User: What surface of the RNA 2',3'-cyclic phosphodiesterase from Tissierellia bacterium does this 65-residue minibinder cover?

Target: MRAFIAFDFPEQLKNQLYQIQNLLKNISYGGSWVSKDNFHITLKFLGEIEEGYVEGIGRVLKTISLSNVPINIKVNNIGYFNRKNNEYGIVWLGLEGDMDRLNAIYDFIEDNMNQMGFPKERRKFSPHITLVRRMRTNMDFNKVRNIIVPYLGNQYKLDNIALMKSEVIMNKRVYTPIVSSKLIDHNNNRR

Starting binder: MTRKERLIEQYKTMTLEEVLRVYAAAVPDKSGNDTVYDAVSDYLEEEYVEEWDKVVVIDGEPYRI

Backbone model:
Amino acid sequence: MRAFIAFDFPEQLKNQLYQIQNLLKNISYGGSWVSKDNFHITLKFLGEIEEGYVEGIGRVLKTISLSNVPINIKVNNIGYFNRKNNEYGIVWLGLEGDMDRLNAIYDFIEDNMNQMGFPKERRKFSPHITLVRRMRTNMDFNKVRNIIVPYLGNQYKLDNIALMKSEVIMNKRVYTPIVSSKLIDHNNNRR
Amino acid sequence: MTRKERLIEQYKTMTLEEVLRVYAAAVPDKSGNDTVYDAVSDYLEEEYVEEWDKVVVIDGEPYRI
Repeated sequence: MRAFIAFDFPEQLKNQLYQIQNLLKNISYGGSWVSKDNFHITLKFLGEIEEGYVEGIGRVLKTISLSNVPINIKVNNIGYFNRKNNEYGIVWLGLEGDMDRLNAIYDFIEDNMNQMGFPKERRKFSPHITLVRRMRTNMDFNKVRNIIVPYLGNQYKLDNIALMKSEVIMNKRVYTPIVSSKLIDHNNNRR
Repeated sequence: MTRKERLIEQYKTMTLEEVLRVYAAAVPDKSGNDTVYDAVSDYLEEEYVEEWDKVVVIDGEPYRI
């Protein structure tokens, strides 16, 4: 199965991302829009894996969940890769907040997956949230940014780390959690 | 079989690195209708979307980030 490790999002964050995505749709004449249910932050893409890896990966995710409280993040900017004429190849949202903790979780995943036989990523970790691929618009990106920036700056907690299966089902990209672990703030759980 | 479908069948015989070089060199027309760019983009989205999201094109060459 094709699989990746990711932070999945609470519904309130998915709703905000969907609102921002709709603003982009209103100024676009085309694009491949990420499904609201599929919004996430990728921590590590594993490629094609056999089911025998699932239990070991689950233990790594559980260790992360026991060692960490929820991660505070804020969506702070919008950017793109690969502009070709009037098409932006990927349009994404950038993050700030508990970045040192997020990077520590990323490094822990890299080390533990490498011990399981997965190559380490050589490039710097650059967490982002993809909204659309191949966004077509006549608008300059500085104007796109000016439309979107007023809707940024809300804070959210990331508390669900998962191994996600990636499939195409009935011509739609579907991400299914195979194993997940919840990061819990023990001060909030005293009741 | 359409030209787009024939191109996609060709991409199935290629490595991801080779397909990414096709993507990096391809340019959509002003209306967004270019069979090569559309075919390679659809193929990458279908088969390699997670890898494709990490590709930056600089001076017609693909780089992974």

Model: It covers a stretch of strands and loops rich in positive charge, including target R2, K84, R123, R133 and R134, with aromatic F45 and F81 among them. The binder's third helix supplies most of the contacts, helped by its second helix, a loop and two strands. All structures and binding effects here are computed, and only experiments could confirm them. Each step is compared with the template, the best design so far.

User: What does S41E do in the third helix?

Model: It is predicted to bind much more weakly. Binder S41 rests against target R134, and with glutamate the binder has no reliable placement. An acid beside an arginine sounds attractive, but binder D38 and D42 already pair with R134, so a longer, charged side chain may crowd them.

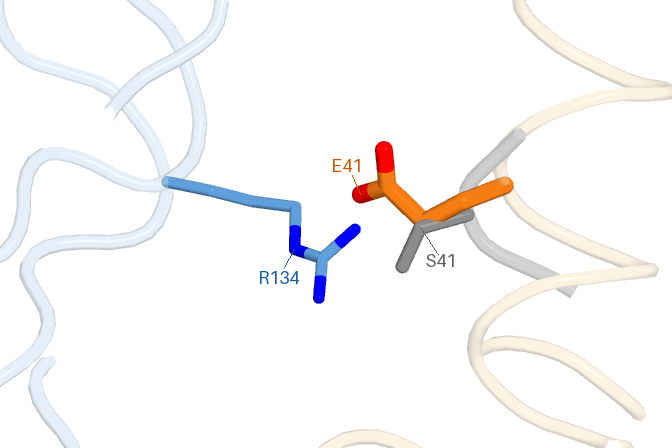
S41E beside target R134, with the old side chain gray, the new one orange and target residues blue. Here and below, any dashes link polar atoms that lie close in one sampled model; the description keeps to bonds found in a majority of the models.

User: And E46P, further along?

Model: This mutation is expected to reduce affinity sharply. Binder E46 makes a backbone hydrogen bond with target R173, while the variant's position is uncertain. Proline lacks an amide hydrogen and tends to distort helices, which could disturb this segment.

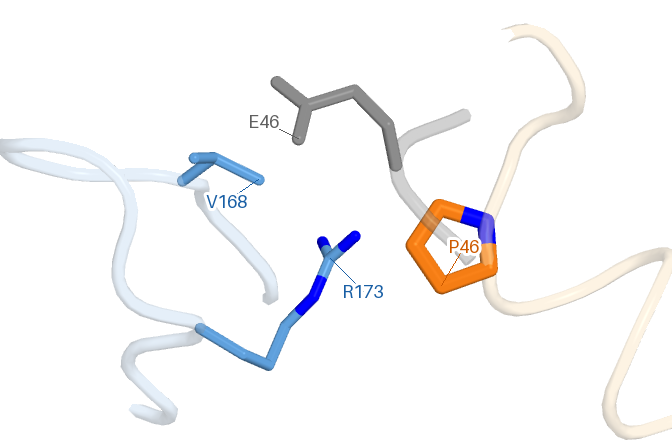
E46P laid onto the template's pose, near target V168 and R173.

User: How does D53Y fare?

Model: The variant is predicted to bind more weakly. Binder D53 touches target I90 and forms a salt bridge with R133. Tyrosine still touches both, adds contact with T130 and hydrogen-bonds to T42, but cannot pair charges. That lost pairing may outweigh the gains, though contacts with the target's 82–85 loop also rearrange.

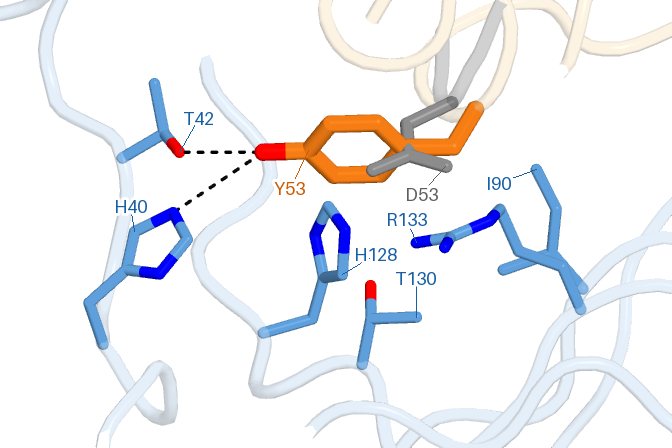
D53Y among target T42, I90, T130 and R133.

User: What about asparagine at 46, E46N?

Model: Predicted affinity is essentially unchanged, and the template stays. Asparagine keeps the backbone hydrogen bond to target R173, suggesting that the negative charge is dispensable here.

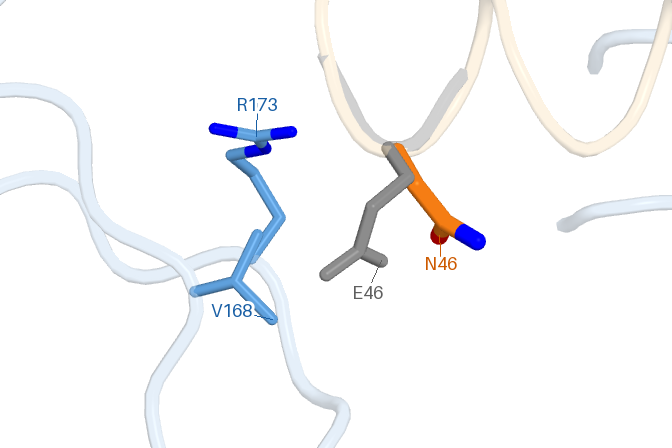
E46N near target V168 and R173.

User: What happens with E51R?

Model: A large reduction in affinity is expected. Binder E51 pairs with target R2 and lies against F45. Arginine keeps only the F45 contact, and binder E45 and E46 lose their backbone bonds to target R173. Placing a positive charge near R2 probably causes repulsion.

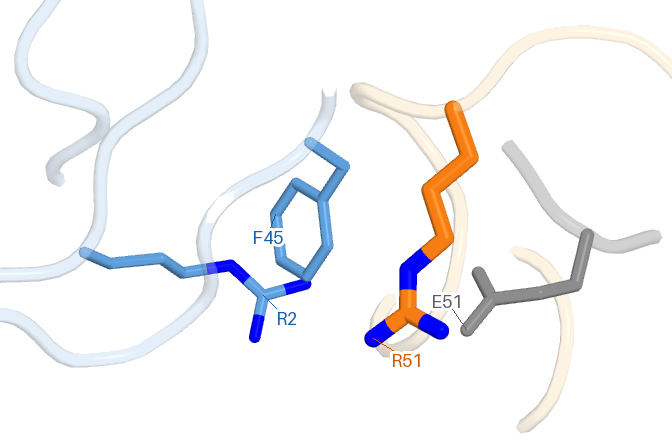
E51R near target R2 and F45, with the old binder laid onto the new pose.

User: And E51Y at the same position?

Model: This one is predicted to bind more tightly and becomes the template. Tyrosine also gives up the R2 salt bridge, so that loss alone cannot explain the arginine result. A neutral ring plausibly suits target F45 without repelling R2. Elsewhere, binder Y23 and V27 settle against target N82, while some contacts with K84 and N85 disappear.

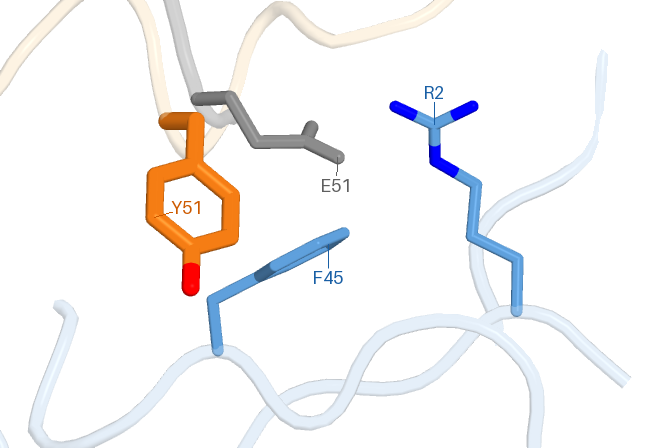
E51Y beside target R2 and F45.

User: What does V27E do in the second helix?

Model: It is expected to reduce affinity greatly. Binder V27 sits against target N82, whereas glutamate only grazes K84. The binder moves, and its E45 and E46 lose hydrogen bonds to target S32 and R173. A compact, nonpolar side chain seems to seat this region better.

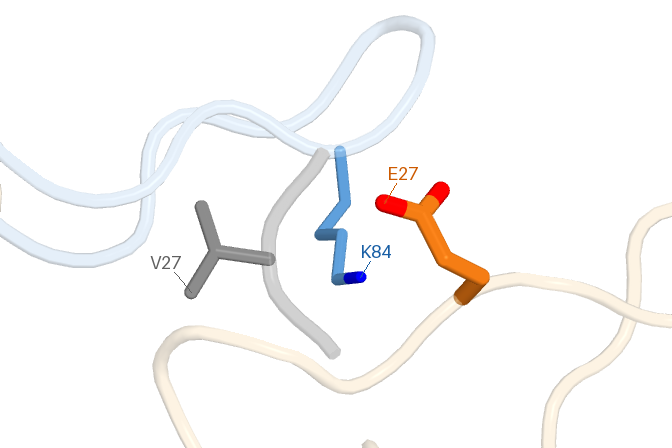
V27E near target K84, with the old binder laid onto the new pose.

User: Next is D29S, in the following loop.

Model: Much weaker binding is predicted. Binder D29 hydrogen-bonds to the backbone of target N85, but serine finds no lasting partner. Binder Y23 and V27 also lose their packing against target N82, and D34 its salt bridge to target K84. The aspartate may hold these loops in register.

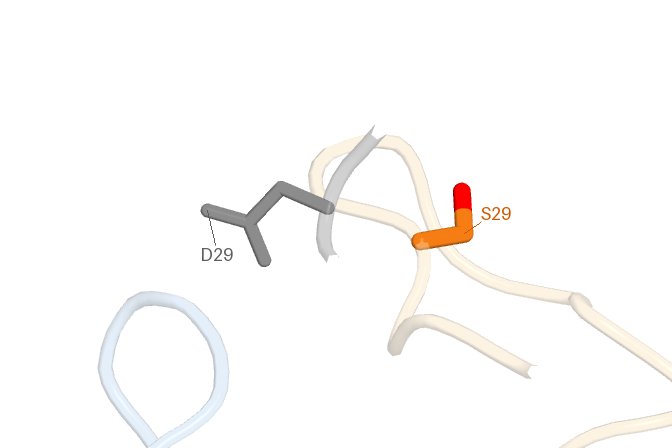
D29S, with the old binder laid onto the new pose and no target residue close enough to draw.

User: How about D34S?

Model: The variant is predicted to bind far more weakly. Serine cannot replace the salt bridge from binder D34 to target K84 and makes no consistent contact. The binder repositions, also breaking the pair between its D38 and target R134. This suggests that D34 anchors the start of the third helix.

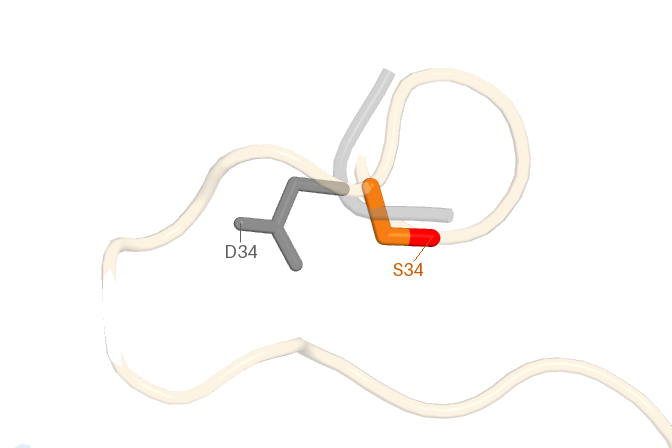
D34S, with the old binder laid onto the new pose and no target residue within drawing range.

User: What is the effect of E50K?

Model: Expected affinity falls steeply. Binder E50 pairs with target R2, hydrogen-bonds to S166 and nestles against F4, F45 and Y175. With lysine, no dependable binding arrangement emerges. Reversing the charge probably turns attraction to R2 into repulsion.

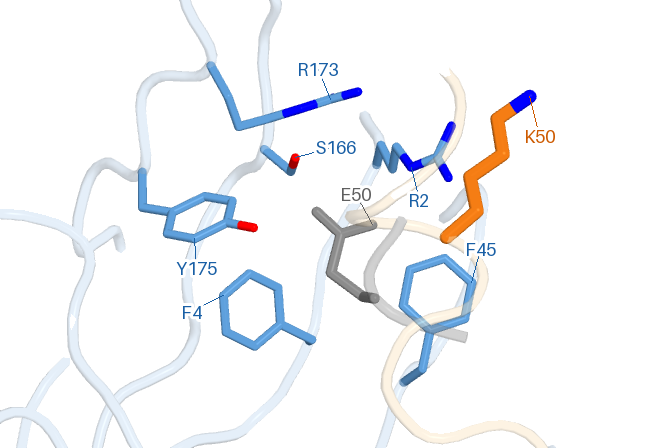
E50K laid onto the template's pose, among target R2, F4, F45, S166 and Y175.

User: And tyrosine there, E50Y?

Model: It too is predicted to bind much more weakly, with the binder's placement again unresolved. Despite the aromatic neighbors, a ring may be too bulky, and it cannot form the salt bridge to target R2. Both mutations point to a need for glutamate's charge and fit.

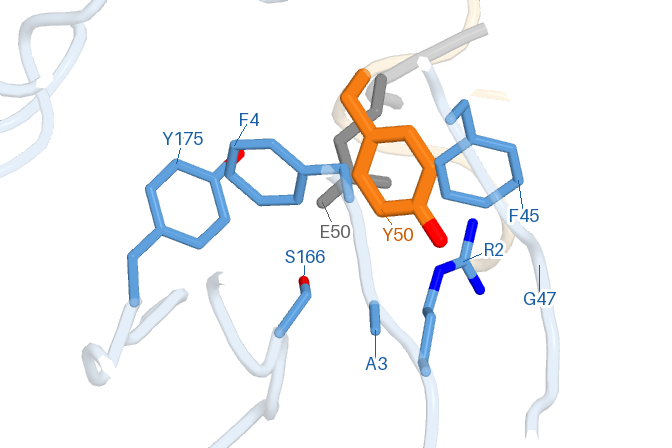
E50Y laid onto the template's pose, among target R2, F4, F45, S166 and Y175.

User: What does R64K do in the second strand?

Model: The mutation is expected to reduce affinity. Binder R64 lies against target E121 and R123, despite sharing the latter's charge. Lysine holds on to neither, and binder V55 and V57 lose their backbone bonds to target N82. Arginine's long, flat-ended side chain may provide packing that charge alone cannot.

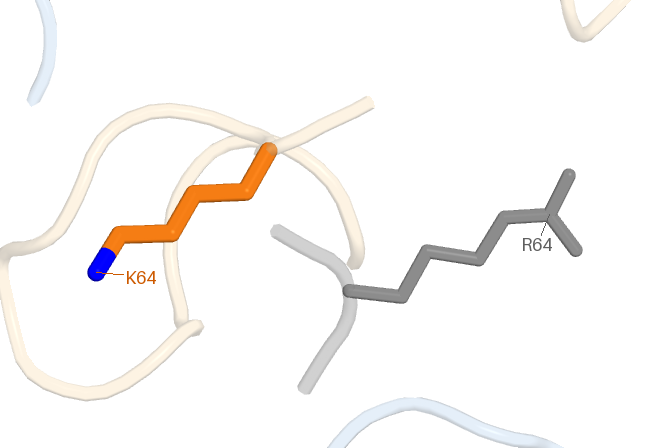
R64K, with the old binder laid onto the new pose and no target residue near enough to show.

User: What comes of K54Y, at the end of the third helix?

Model: Tighter binding is predicted, so it joins E51Y in the template. Binder K54 simply touches target T42. Tyrosine keeps that contact, hydrogen-bonds to the T42 backbone and reaches target H128. These additions may help, as may removing a positive charge facing an already basic surface.

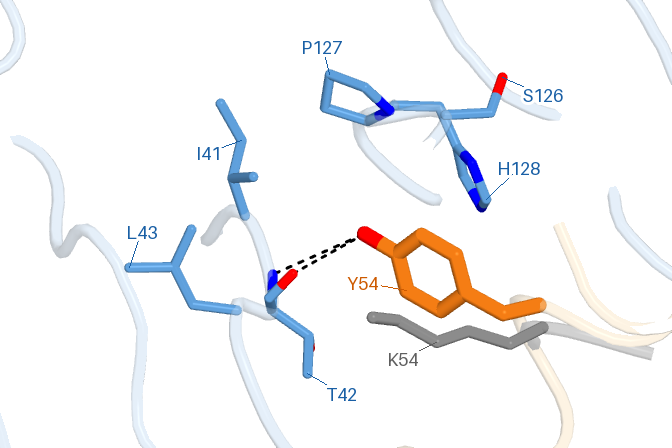
K54Y near target T42 and H128.

User: And E61K?

Model: It is predicted to bind far more weakly. Neither side chain stays in touch with the target, so local contacts do not explain this. Elsewhere, binder E50 loses contact with target F4 and Y175. A less negative binder may be less attracted to this surface, but that is speculative.

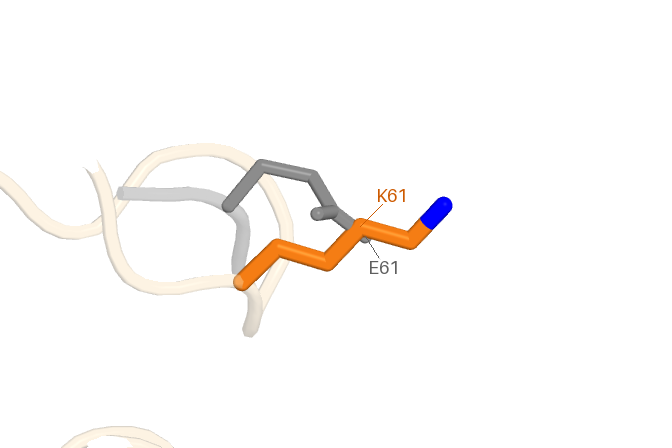
E61K, with no target residue close enough to draw.

User: Returning to position 46, what about E46M?

Model: Methionine is expected to reduce affinity severely. In this template, binder E46 makes backbone hydrogen bonds with target R2 and R173, and the variant has no trustworthy placement. Methionine suits helices, so helix distortion is an unlikely general explanation. With asparagine tolerated earlier and proline not, the position seems to prefer a polar side chain.

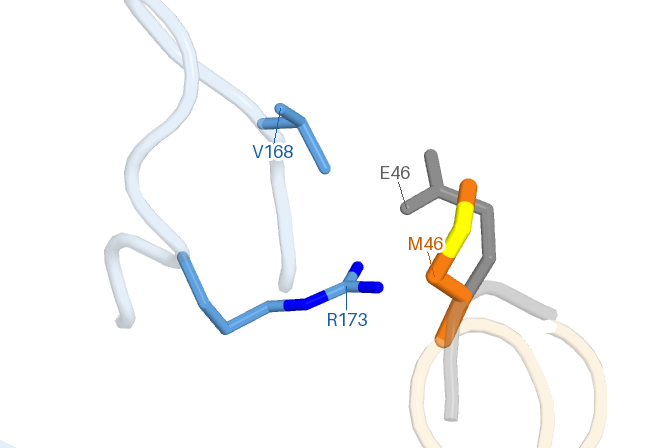
E46M near target V168 and R173.

User: What does Y54N do to the new tyrosine?

Model: Predicted binding is about the same, and the template keeps Y54. Asparagine leaves target T42 but touches and hydrogen-bonds to H128, while binder Y51 gains a hydrogen bond to target E121. A ring therefore seems optional. What both residues share, unlike lysine, is neutrality and contact with H128.

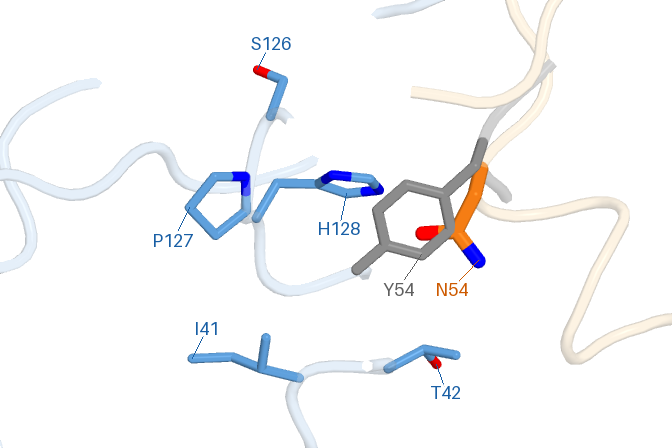
Y54N near target T42 and H128.

User: How does R64Y compare?

Model: Weaker binding is predicted. In this template, binder R64 forms a salt bridge with target E121 and lies along R123. Tyrosine retains only the R123 contact, and binder E46 loses its backbone bond to target R2. Together with the lysine result, this suggests that arginine's shape and charge both matter.

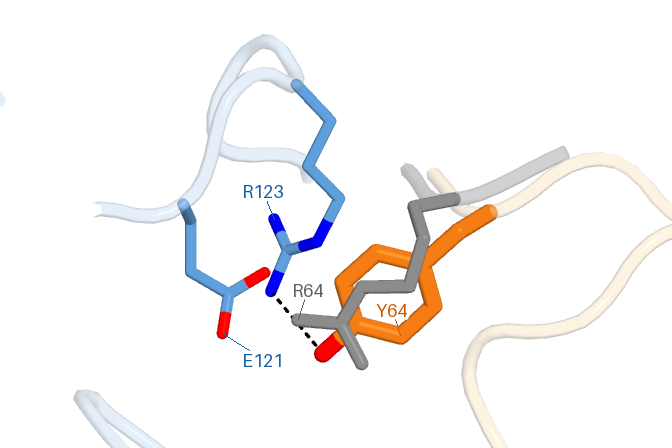
R64Y beside target E121 and R123.

User: Which design comes out best overall?

Model: The one carrying E51Y and K54Y. It is predicted to bind much more tightly than the starting binder, with a confidently modelled interface.

Final binder: MTRKERLIEQYKTMTLEEVLRVYAAAVPDKSGNDTVYDAVSDYLEEEYVEYWDYVVVIDGEPYRI

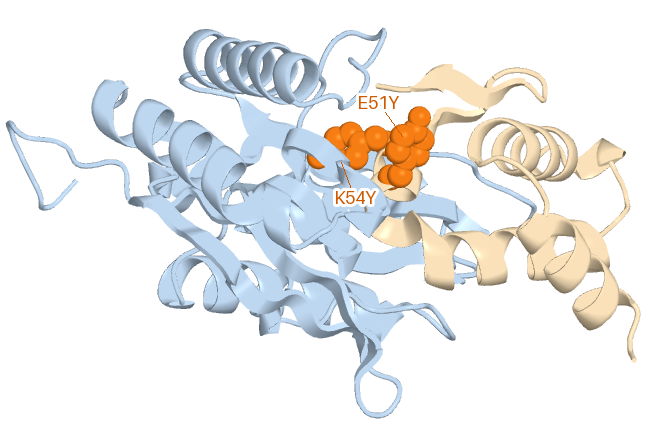
The final complex, with the target pale blue, the binder pale orange and the side chains that differ from the start as orange spheres.

User: So what does this target want from a binder?

Model: The predictions favor well-placed acids against its basic surface: binder E50 at target R2, D53 at R133 and D34 at K84, with D29 supporting the neighboring loop. Binder D38 and D42 also pair with target R134, though neither is tested by mutation.

Between these anchors, they favor tyrosine at binder position 51 against target F45, and a neutral hydrogen-bonding residue, tyrosine or asparagine, at 54 beside target H128. They also favor small serine at 41, compact valine at 27, a polar residue at 46 and arginine at 64, facing target E121 and R123.

They disfavor positive charge at binder positions 50, 51 and 61, tyrosine in place of the acids at 50 and 53, and proline or methionine at 46. Extra negative charge is no general answer either, since glutamate at 27 or 41 is predicted to weaken binding greatly.